Let's begin with a phenylalanine. It stood on a helix of our target, a bacterial XRE family transcriptional regulator, and offered a broad, oily ring for a binder to gather around. Here is the target: MSRPRIPVDTAKARALGETLREFRKELGLSQEEYAFRCGLDRTYVSGVERGVRNPTFQVICRFAATLDVNLESFFRQVDSRLDS

And here is the starting design, a minibinder of 94 residues: SMSEKELLENFIKFVERLIKYYEKVGGPGLEGAKANKERAEKALEEGLSPKDIVNARAFLKAVKVALPKEEMTEERRELIEKMIERLEELLEEQ

Structure prediction before any mutation:
Amino acid sequence: MSRPRIPVDTAKARALGETLREFRKELGLSQEEYAFRCGLDRTYVSGVERGVRNPTFQVICRFAATLDVNLESFFRQVDSRLDS
Amino acid sequence: SMSEKELLENFIKFVERLIKYYEKVGGPGLEGAKANKERAEKALEEGLSPKDIVNARAFLKAVKVALPKEEMTEERRELIEKMIERLEELLEEQ
Repeated sequence: MSRPRIPVDTAKARALGETLREFRKELGLSQEEYAFRCGLDRTYVSGVERGVRNPTFQVICRFAATLDVNLESFFRQVDSRLDS
Repeated sequence: SMSEKELLENFIKFVERLIKYYEKVGGPGLEGAKANKERAEKALEEGLSPKDIVNARAFLKAVKVALPKEEMTEERRELIEKMIERLEELLEEQ
């Protein structure tokens, strides 16, 4: 059973999604290819990239692990987008 | 070290357990796990391609960090790590 959605589309959710999209594009991967590598649904990844889904911490760790990026570097990039 | 057949069989068995877990607790990984199982089953019949090696390694790394401690027994961690190590060896042979 799905849970009711929590409202998203915050500056932080958008910055996280843009960061994920940028890293994915640098690897030359479509959303479908990246979702496959993460073991996640493509529509879920799309929602995160658009800032309309708020991923759990465990999901963020999945993203970072598949990008070979540590969490410090990942969130440094997120923070950089919050300052613009 | 694992043969390619053993690697794929262990991968499929692990992913089958993961599917059962996601069916129980929910979350965004069920369809992704099913897709990875299907690809591995095809690779067992057709041979393991370089793209399959890259994708399987990434999937195992992602799942390794995402599973709760109760689901990540020492046995499962060791198997996952052995599979990742084998996939890295295969990448170096490419």

Every structure and outcome I describe is a computed prediction, plausible but never verified by experiment.

That phenylalanine was the target's F36, and the binder's second and third helices both leaned on it. The site continued through the target's loop from G39 to D41 and across to a helical stretch around its R62. Each trial mutated the parent sequence, meaning the best design so far, and mutations were carried forward only when they improved on it.

Trial 1 was F59S+K61W, in the binder's third helix. F59 had rested on the target's G39 and shared a backbone hydrogen bond with its R37, while K61 had formed a salt bridge with its D68. Computed against the parent sequence, the pair was strongly negative for binding. No reliable complex emerged. Losing either the ring or the charge pair could have been responsible.

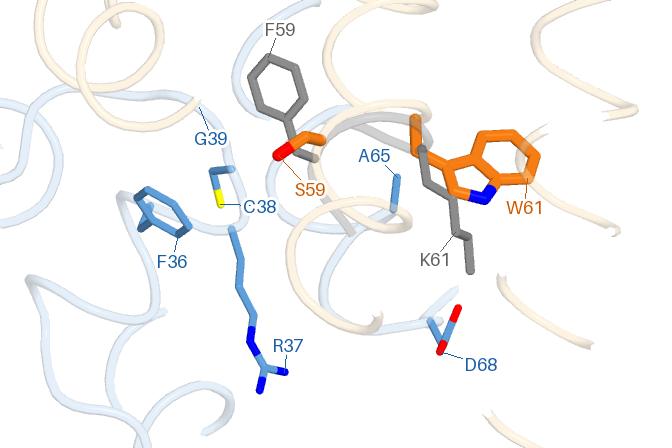
F59S+K61W laid onto the parent's pose near target R37, G39 and D68, with old side chains gray, new ones orange and target residues blue. Only one of the repeated predictions is pictured each time, with dashes for its possible hydrogen bonds; the text goes by what most predictions agree on, which may be fewer bonds.

Trial 2, E31K+A35V, moved to the second helix, where E31 had lain against the target's D41, with a backbone hydrogen bond, and A35 against its F36. My guess from the modelling is that this weakened binding severely. The binder's placement became uncertain. Lysine near an aspartate sounds attractive, but it may have disturbed the local geometry, or valine may have crowded the ring.

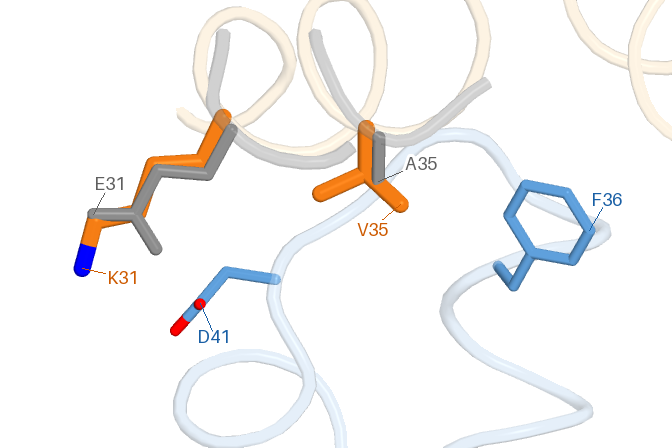
E31K+A35V beside target F36 and D41.

Trial 3 was E31Y+K51H, replacing that same glutamate and a third-helix lysine that had paired with the target's E33. I would annotate this one as a worse binder, by prediction. Tyrosine preserved the contacts with target D41, but histidine hardly reached target E33, making the lost salt bridge the likelier cause.

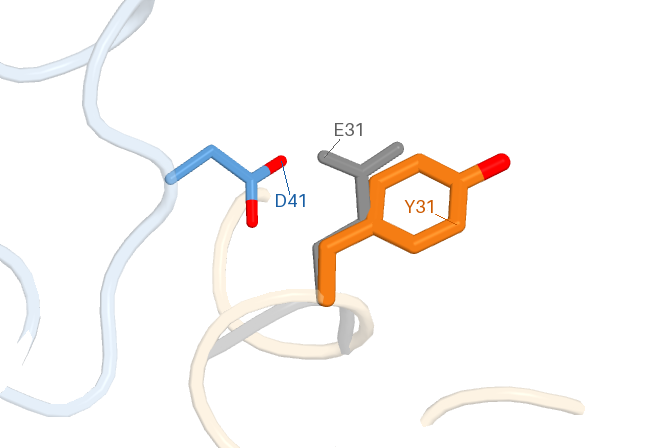
E31Y beside target D41.

In trial 4, Y22H+E88K, the first-helix tyrosine had hydrogen-bonded to the target's R62, and the fourth-helix glutamate had made no lasting contact. This variant was predicted to bind more tightly than the parent sequence, and took its place. Histidine kept the hydrogen bond, and the lysine stayed off the target. A more compact partner for arginine or the shift in surface charge may have helped; the contacts did not settle which.

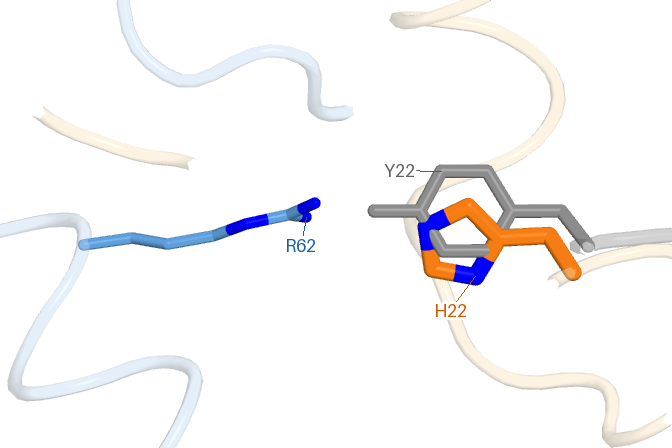
Y22H beside target R62.

Trial 5 was E31K+N36I+R39E+K61R. The binder's N36 and R39 had both pressed on target F36, with N36 also hydrogen-bonding to its backbone. Binder E31 had sat near the like-charged target D41, and K61 had paired with target D68. The computed effect on binding was heavily negative, with no dependable docking. Isoleucine cannot supply asparagine's side-chain hydrogen bond, though that was only one of several possible causes.

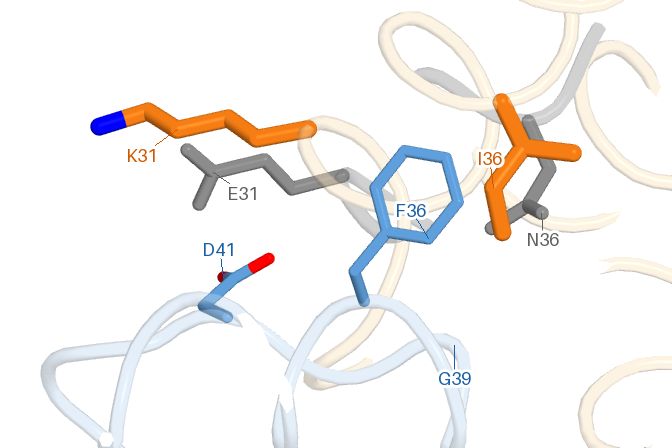
N36I+E31K near target F36, G39 and D41.

Trial 6, A35Q+N55V+A58L+F59L, changed binder residues that had covered the target's F36, R37 and G39, including N55 with its hydrogen bond to that arginine. My reading of the prediction is that binding weakened greatly. The variant had no convincing position on the target. Enlarging two closely packed alanines while removing a polar contact plausibly spoiled the fit.

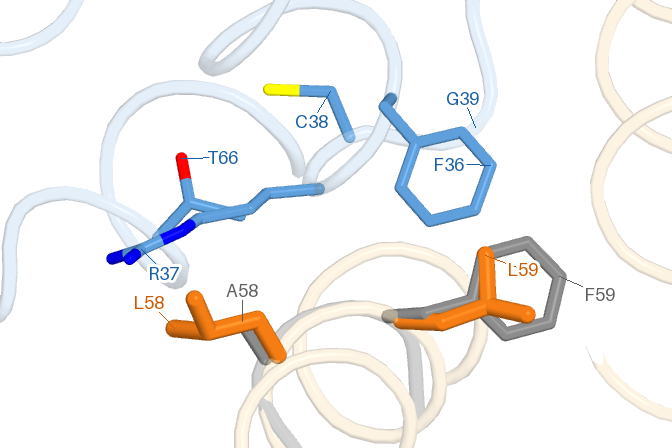
A58L+F59L laid onto the parent's pose near target R37, G39 and T66.

Trial 7 was F11Y+K24E, at two first-helix positions that had no steady hold on the target. The predicted verdict was a much worse binder, with no trustworthy bound arrangement. Interface contacts could not explain this. Perhaps the added hydroxyl or the reversed charge unsettled the binder's own fold.

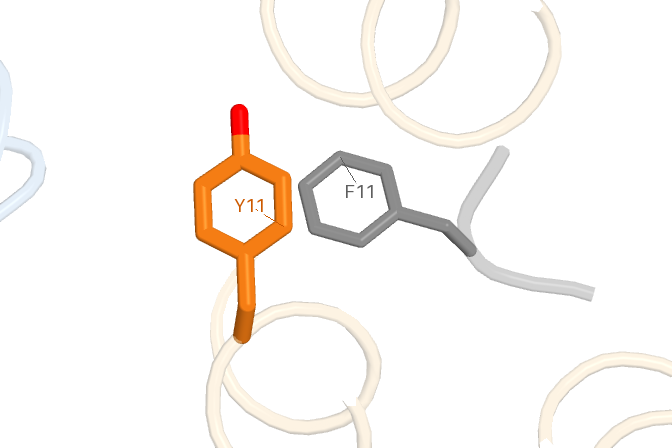
F11Y laid onto the parent's pose, with no target residue close enough to draw.

Trial 8 was V15A+K24E+V25E+D52F, three mutations in the first helix and one in the third, all at positions without lasting target contacts. In the model, this variant bound more tightly, and it became the parent sequence. The new F52 lay against target F36, while binder A35 lost its contact there. Binder Y21 gained a hydrogen bond to target Q58, and binder N55 and V65 gained packing on target R37 and R62, respectively. The helices may have settled differently, though no single mutation could take the credit. Since K24E was tolerated here, F11Y became the stronger suspect in trial 7.

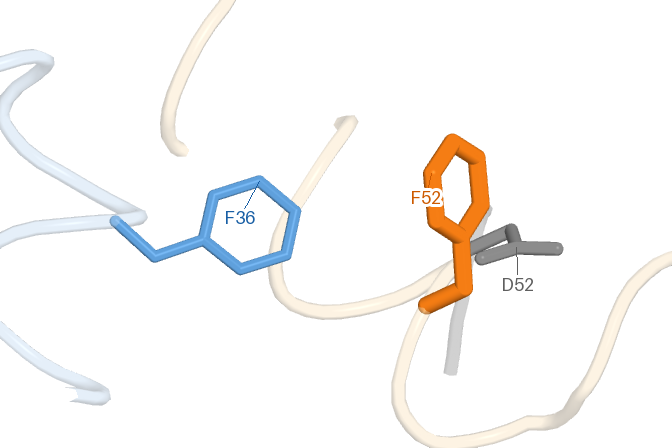
D52F beside target F36.

Trial 9, F52D+R57E, removed that new ring from target F36 and reversed the charge of a third-helix arginine that had no regular target partner. Computed against the parent sequence, it was positive for binding, and both mutations were carried forward. Neither new residue held on to the target. Binder A35 returned to target F36, and binder N55 gave up its added packing on target R37. So the extra ring seemed dispensable, although the contacts left the gain unexplained.

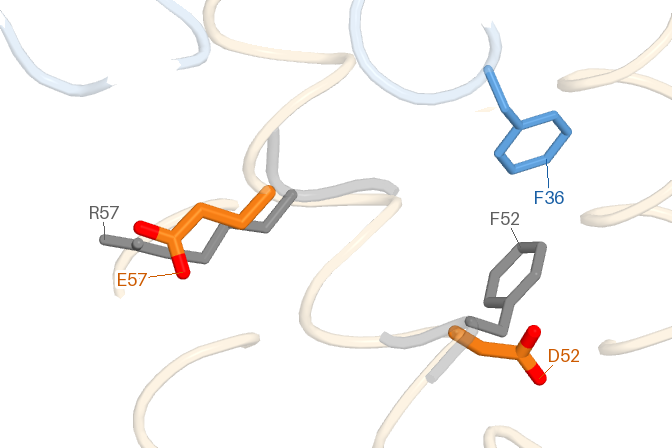
F52D+R57E, shown with target F36.

Trial 10 was A58G+A66S, in the third helix. A58 had rested on target R37; A66 had rested on target R62 and made a backbone hydrogen bond to target Q58. I would expect, from the model, that this weakened binding. Serine kept the backbone bond and traded packing for a hydrogen bond to target R62, while glycine only grazed target R37 and T66. The new bond apparently could not repay the lost packing or glycine's cost to a helix.

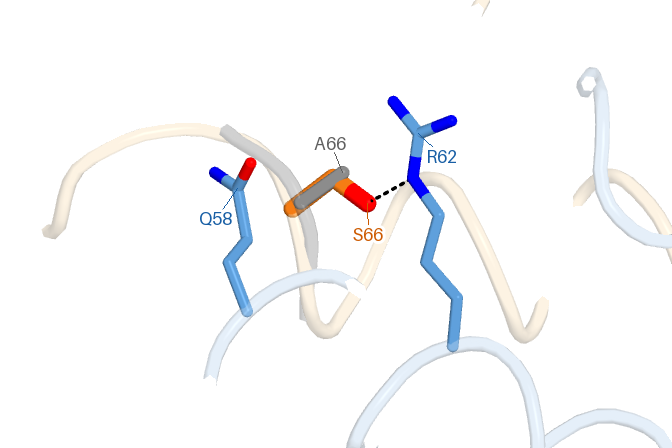
A66S beside target Q58 and R62.

Trial 11 was H22Y+P28Q+G32M+V65A. The binder's loop proline had nestled against target L40, Y44 and V59, and its G32 had made a backbone hydrogen bond to target D41. Its H22 had bonded to target R62, and its V65 had covered target C61 and R62. I marked this as a far worse binder in the prediction. No clear binding mode remained. Glutamine probably suited the hydrophobic patch poorly, and methionine may not have fitted where glycine had.

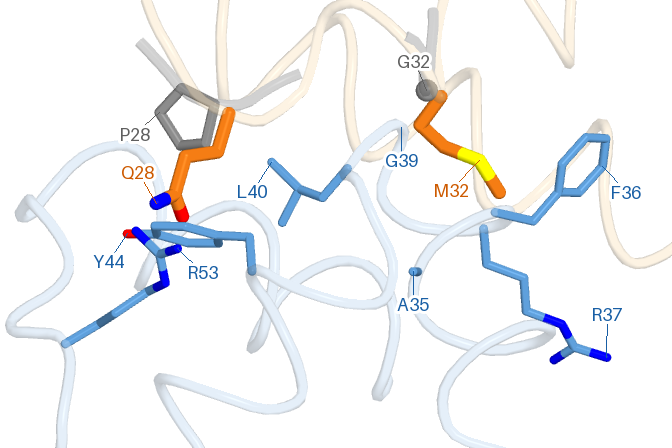
P28Q+G32M laid onto the parent's pose near target G39, L40 and Y44.

Trial 12, K51R+A66V, altered the lysine paired with target E33 and the alanine beside target Q58 and R62. This variant was predicted to bind far less tightly than the parent sequence. Arginine scarcely reached target E33. Valine packed against target Q58 and R62, but the backbone hydrogen bond disappeared, and binder A62 lost contact with target R62. The branched side chain may have wedged the helices apart, and notice that keeping a positive charge did not keep the salt bridge.

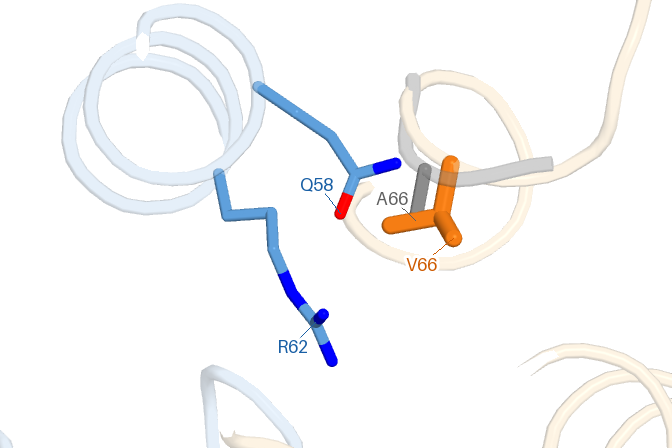
A66V beside target Q58 and R62.

Trial 13 was A33V+R39L+F59Y+K61R. Binder A33 had brushed target G39, where binder F59 also packed. Binder R39 had lain on target F36, and K61 had reached target A65 and D68. The calculation came out sharply negative for binding and gave no credible complex. There may have been little room for extra atoms around the target's glycine, but four simultaneous mutations left that open.

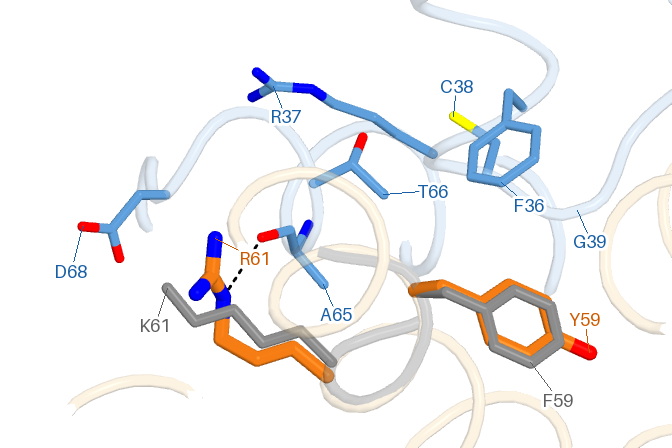
F59Y+K61R near target R37, G39, A65 and D68.

Trial 14, P28R+N36V+F59A+V65I, spanned the interface. On the target, the proline had touched L40, Y44 and V59, the asparagine F36, the phenylalanine R37 and G39, and the valine C61 and R62. My guess, following the computation, is that binding became much weaker. The binder could not be placed with confidence, perhaps because a charge arrived at an oily patch just as a large ring and a hydrogen-bonding side chain went missing.

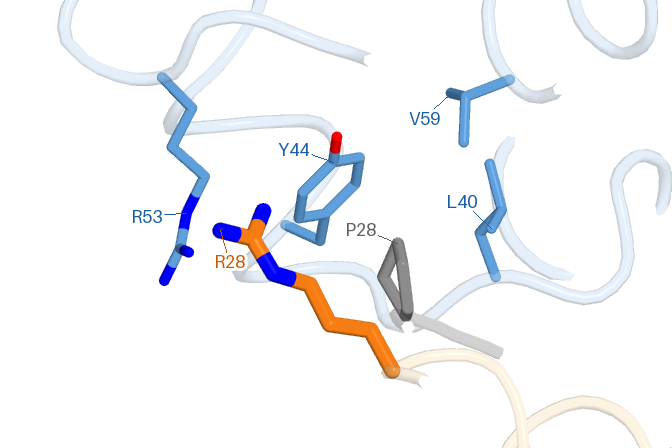
P28R laid onto the parent's pose near target L40, Y44, R53 and V59.

Trial 15 was A35E+N55D. Both binder residues had flanked target F36, and N55 had hydrogen-bonded to target R37. The label here was a much poorer predicted binder. Both replacements still met the ring, and aspartate even formed a salt bridge with target R37, but binder Y21 lost its bond to target Q58. Stripping water from two acids beside an aromatic ring may have cost more than the bridge returned.

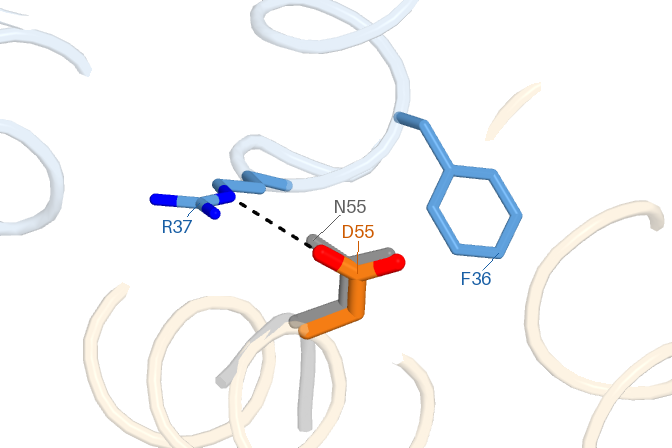
N55D beside target F36 and R37.

Trial 16, K61L+V65D, changed neighbouring turns of the third helix, where lysine had met target A65 and D68, and valine target C61 and R62. The modelled variant bound much less tightly than the parent sequence and had no well-defined position. Leucine could not form the salt bridge, and aspartate was presumably a poor substitute for valine's nonpolar packing.

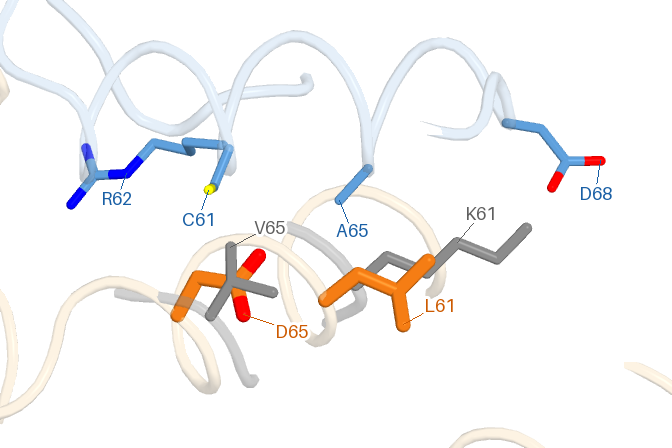
K61L+V65D near target C61, R62, A65 and D68.

Trial 17, K61R+V65I, replaced the same salt-bridging lysine and packing valine with close chemical relatives. Computed against the parent sequence, it was strongly negative for binding. Arginine lost target D68 and only skimmed target A65. Isoleucine kept valine's contacts and added packing and a backbone hydrogen bond with target Q58. Yet binder Y21 let go of that glutamine, and binder H22 and A62 let go of target R62. I suspect the added bulk displaced the surrounding interface.

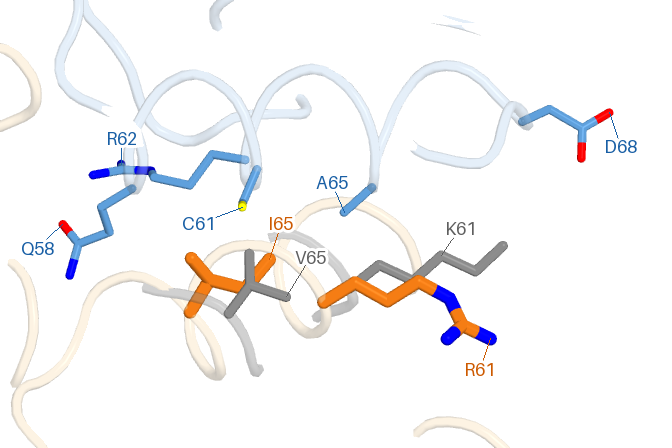
K61R+V65I near target Q58, C61, R62, A65 and D68.

Trial 18 was Y21I+A33E. The first-helix tyrosine had hydrogen-bonded to target Q58, and the second-helix alanine had just reached target G39. I took the prediction to mean weaker binding. Isoleucine made no lasting contact. The new glutamate packed against target G39 and formed a salt bridge with target R62, but binder H22 and A62 lost that arginine. The bridge may simply have competed with existing partners.

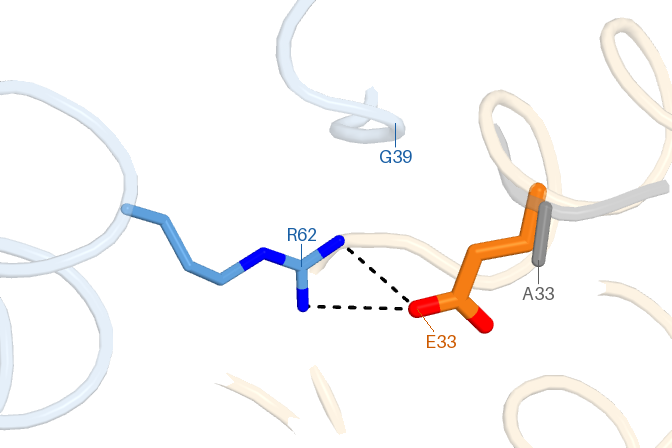
Binder mutation A33E beside target G39 and R62.

Trial 19 was Y21F+G29R+K51F+V65L. On the target, the tyrosine had bonded to Q58, the loop glycine had skirted G39, L40 and R62, the lysine had paired with E33, and the valine had covered C61 and R62. This went down as a far worse binder by prediction, without a reliable complex. Two polar partners were removed and an arginine was introduced near the target's own, any of which could have hurt.

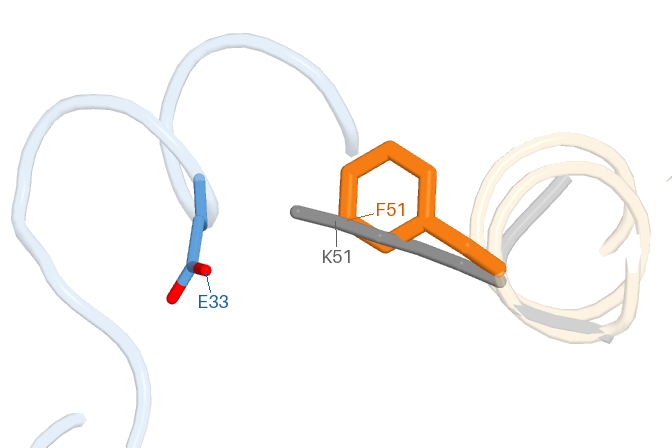
K51F laid onto the parent's pose near target E33.

The best design, then, came from trial 9. It carried V15A+Y22H+K24E+V25E+R57E+E88K and was predicted to bind far better than the start. Here is its sequence: SMSEKELLENFIKFAERLIKYHEEEGGPGLEGAKANKERAEKALEEGLSPKDIVNAEAFLKAVKVALPKEEMTEERRELIEKMIERLKELLEEQ

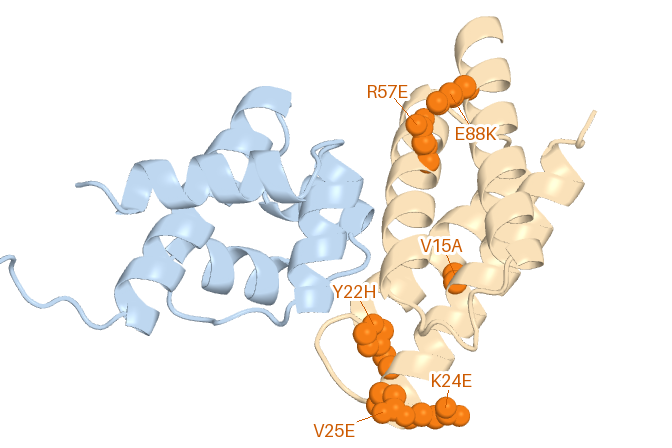
The final complex, with the target pale blue, the binder pale orange and side chains that differ from the start as orange spheres.

So what did this target want? Around its F36 and R37, the predictions favored small or neutral binder residues, A35, N36, N55 and A58, with binder R39 lying along the ring. They favored binder F59 over target G39, binder G32 beside target D41, and binder P28 on the hydrophobic patch of target L40, Y44 and V59. Along the target's Q58, C61 and R62, they favored hydrogen bonds from binder Y21 and H22 and compact packing from binder A62, V65 and A66. The binder's lysines at 51 and 61 paired with target E33 and D68, and arginine was never seen to reproduce either bridge.

The predictions disfavored variants that added bulk along the close-fitting third helix, put acids against the target's phenylalanine, or gained one contact at the expense of its neighbours. Mutations always came in groups, so these preferences remain inferences. But the predicted gains came from keeping the original contact surface nearly intact while changing residues away from it.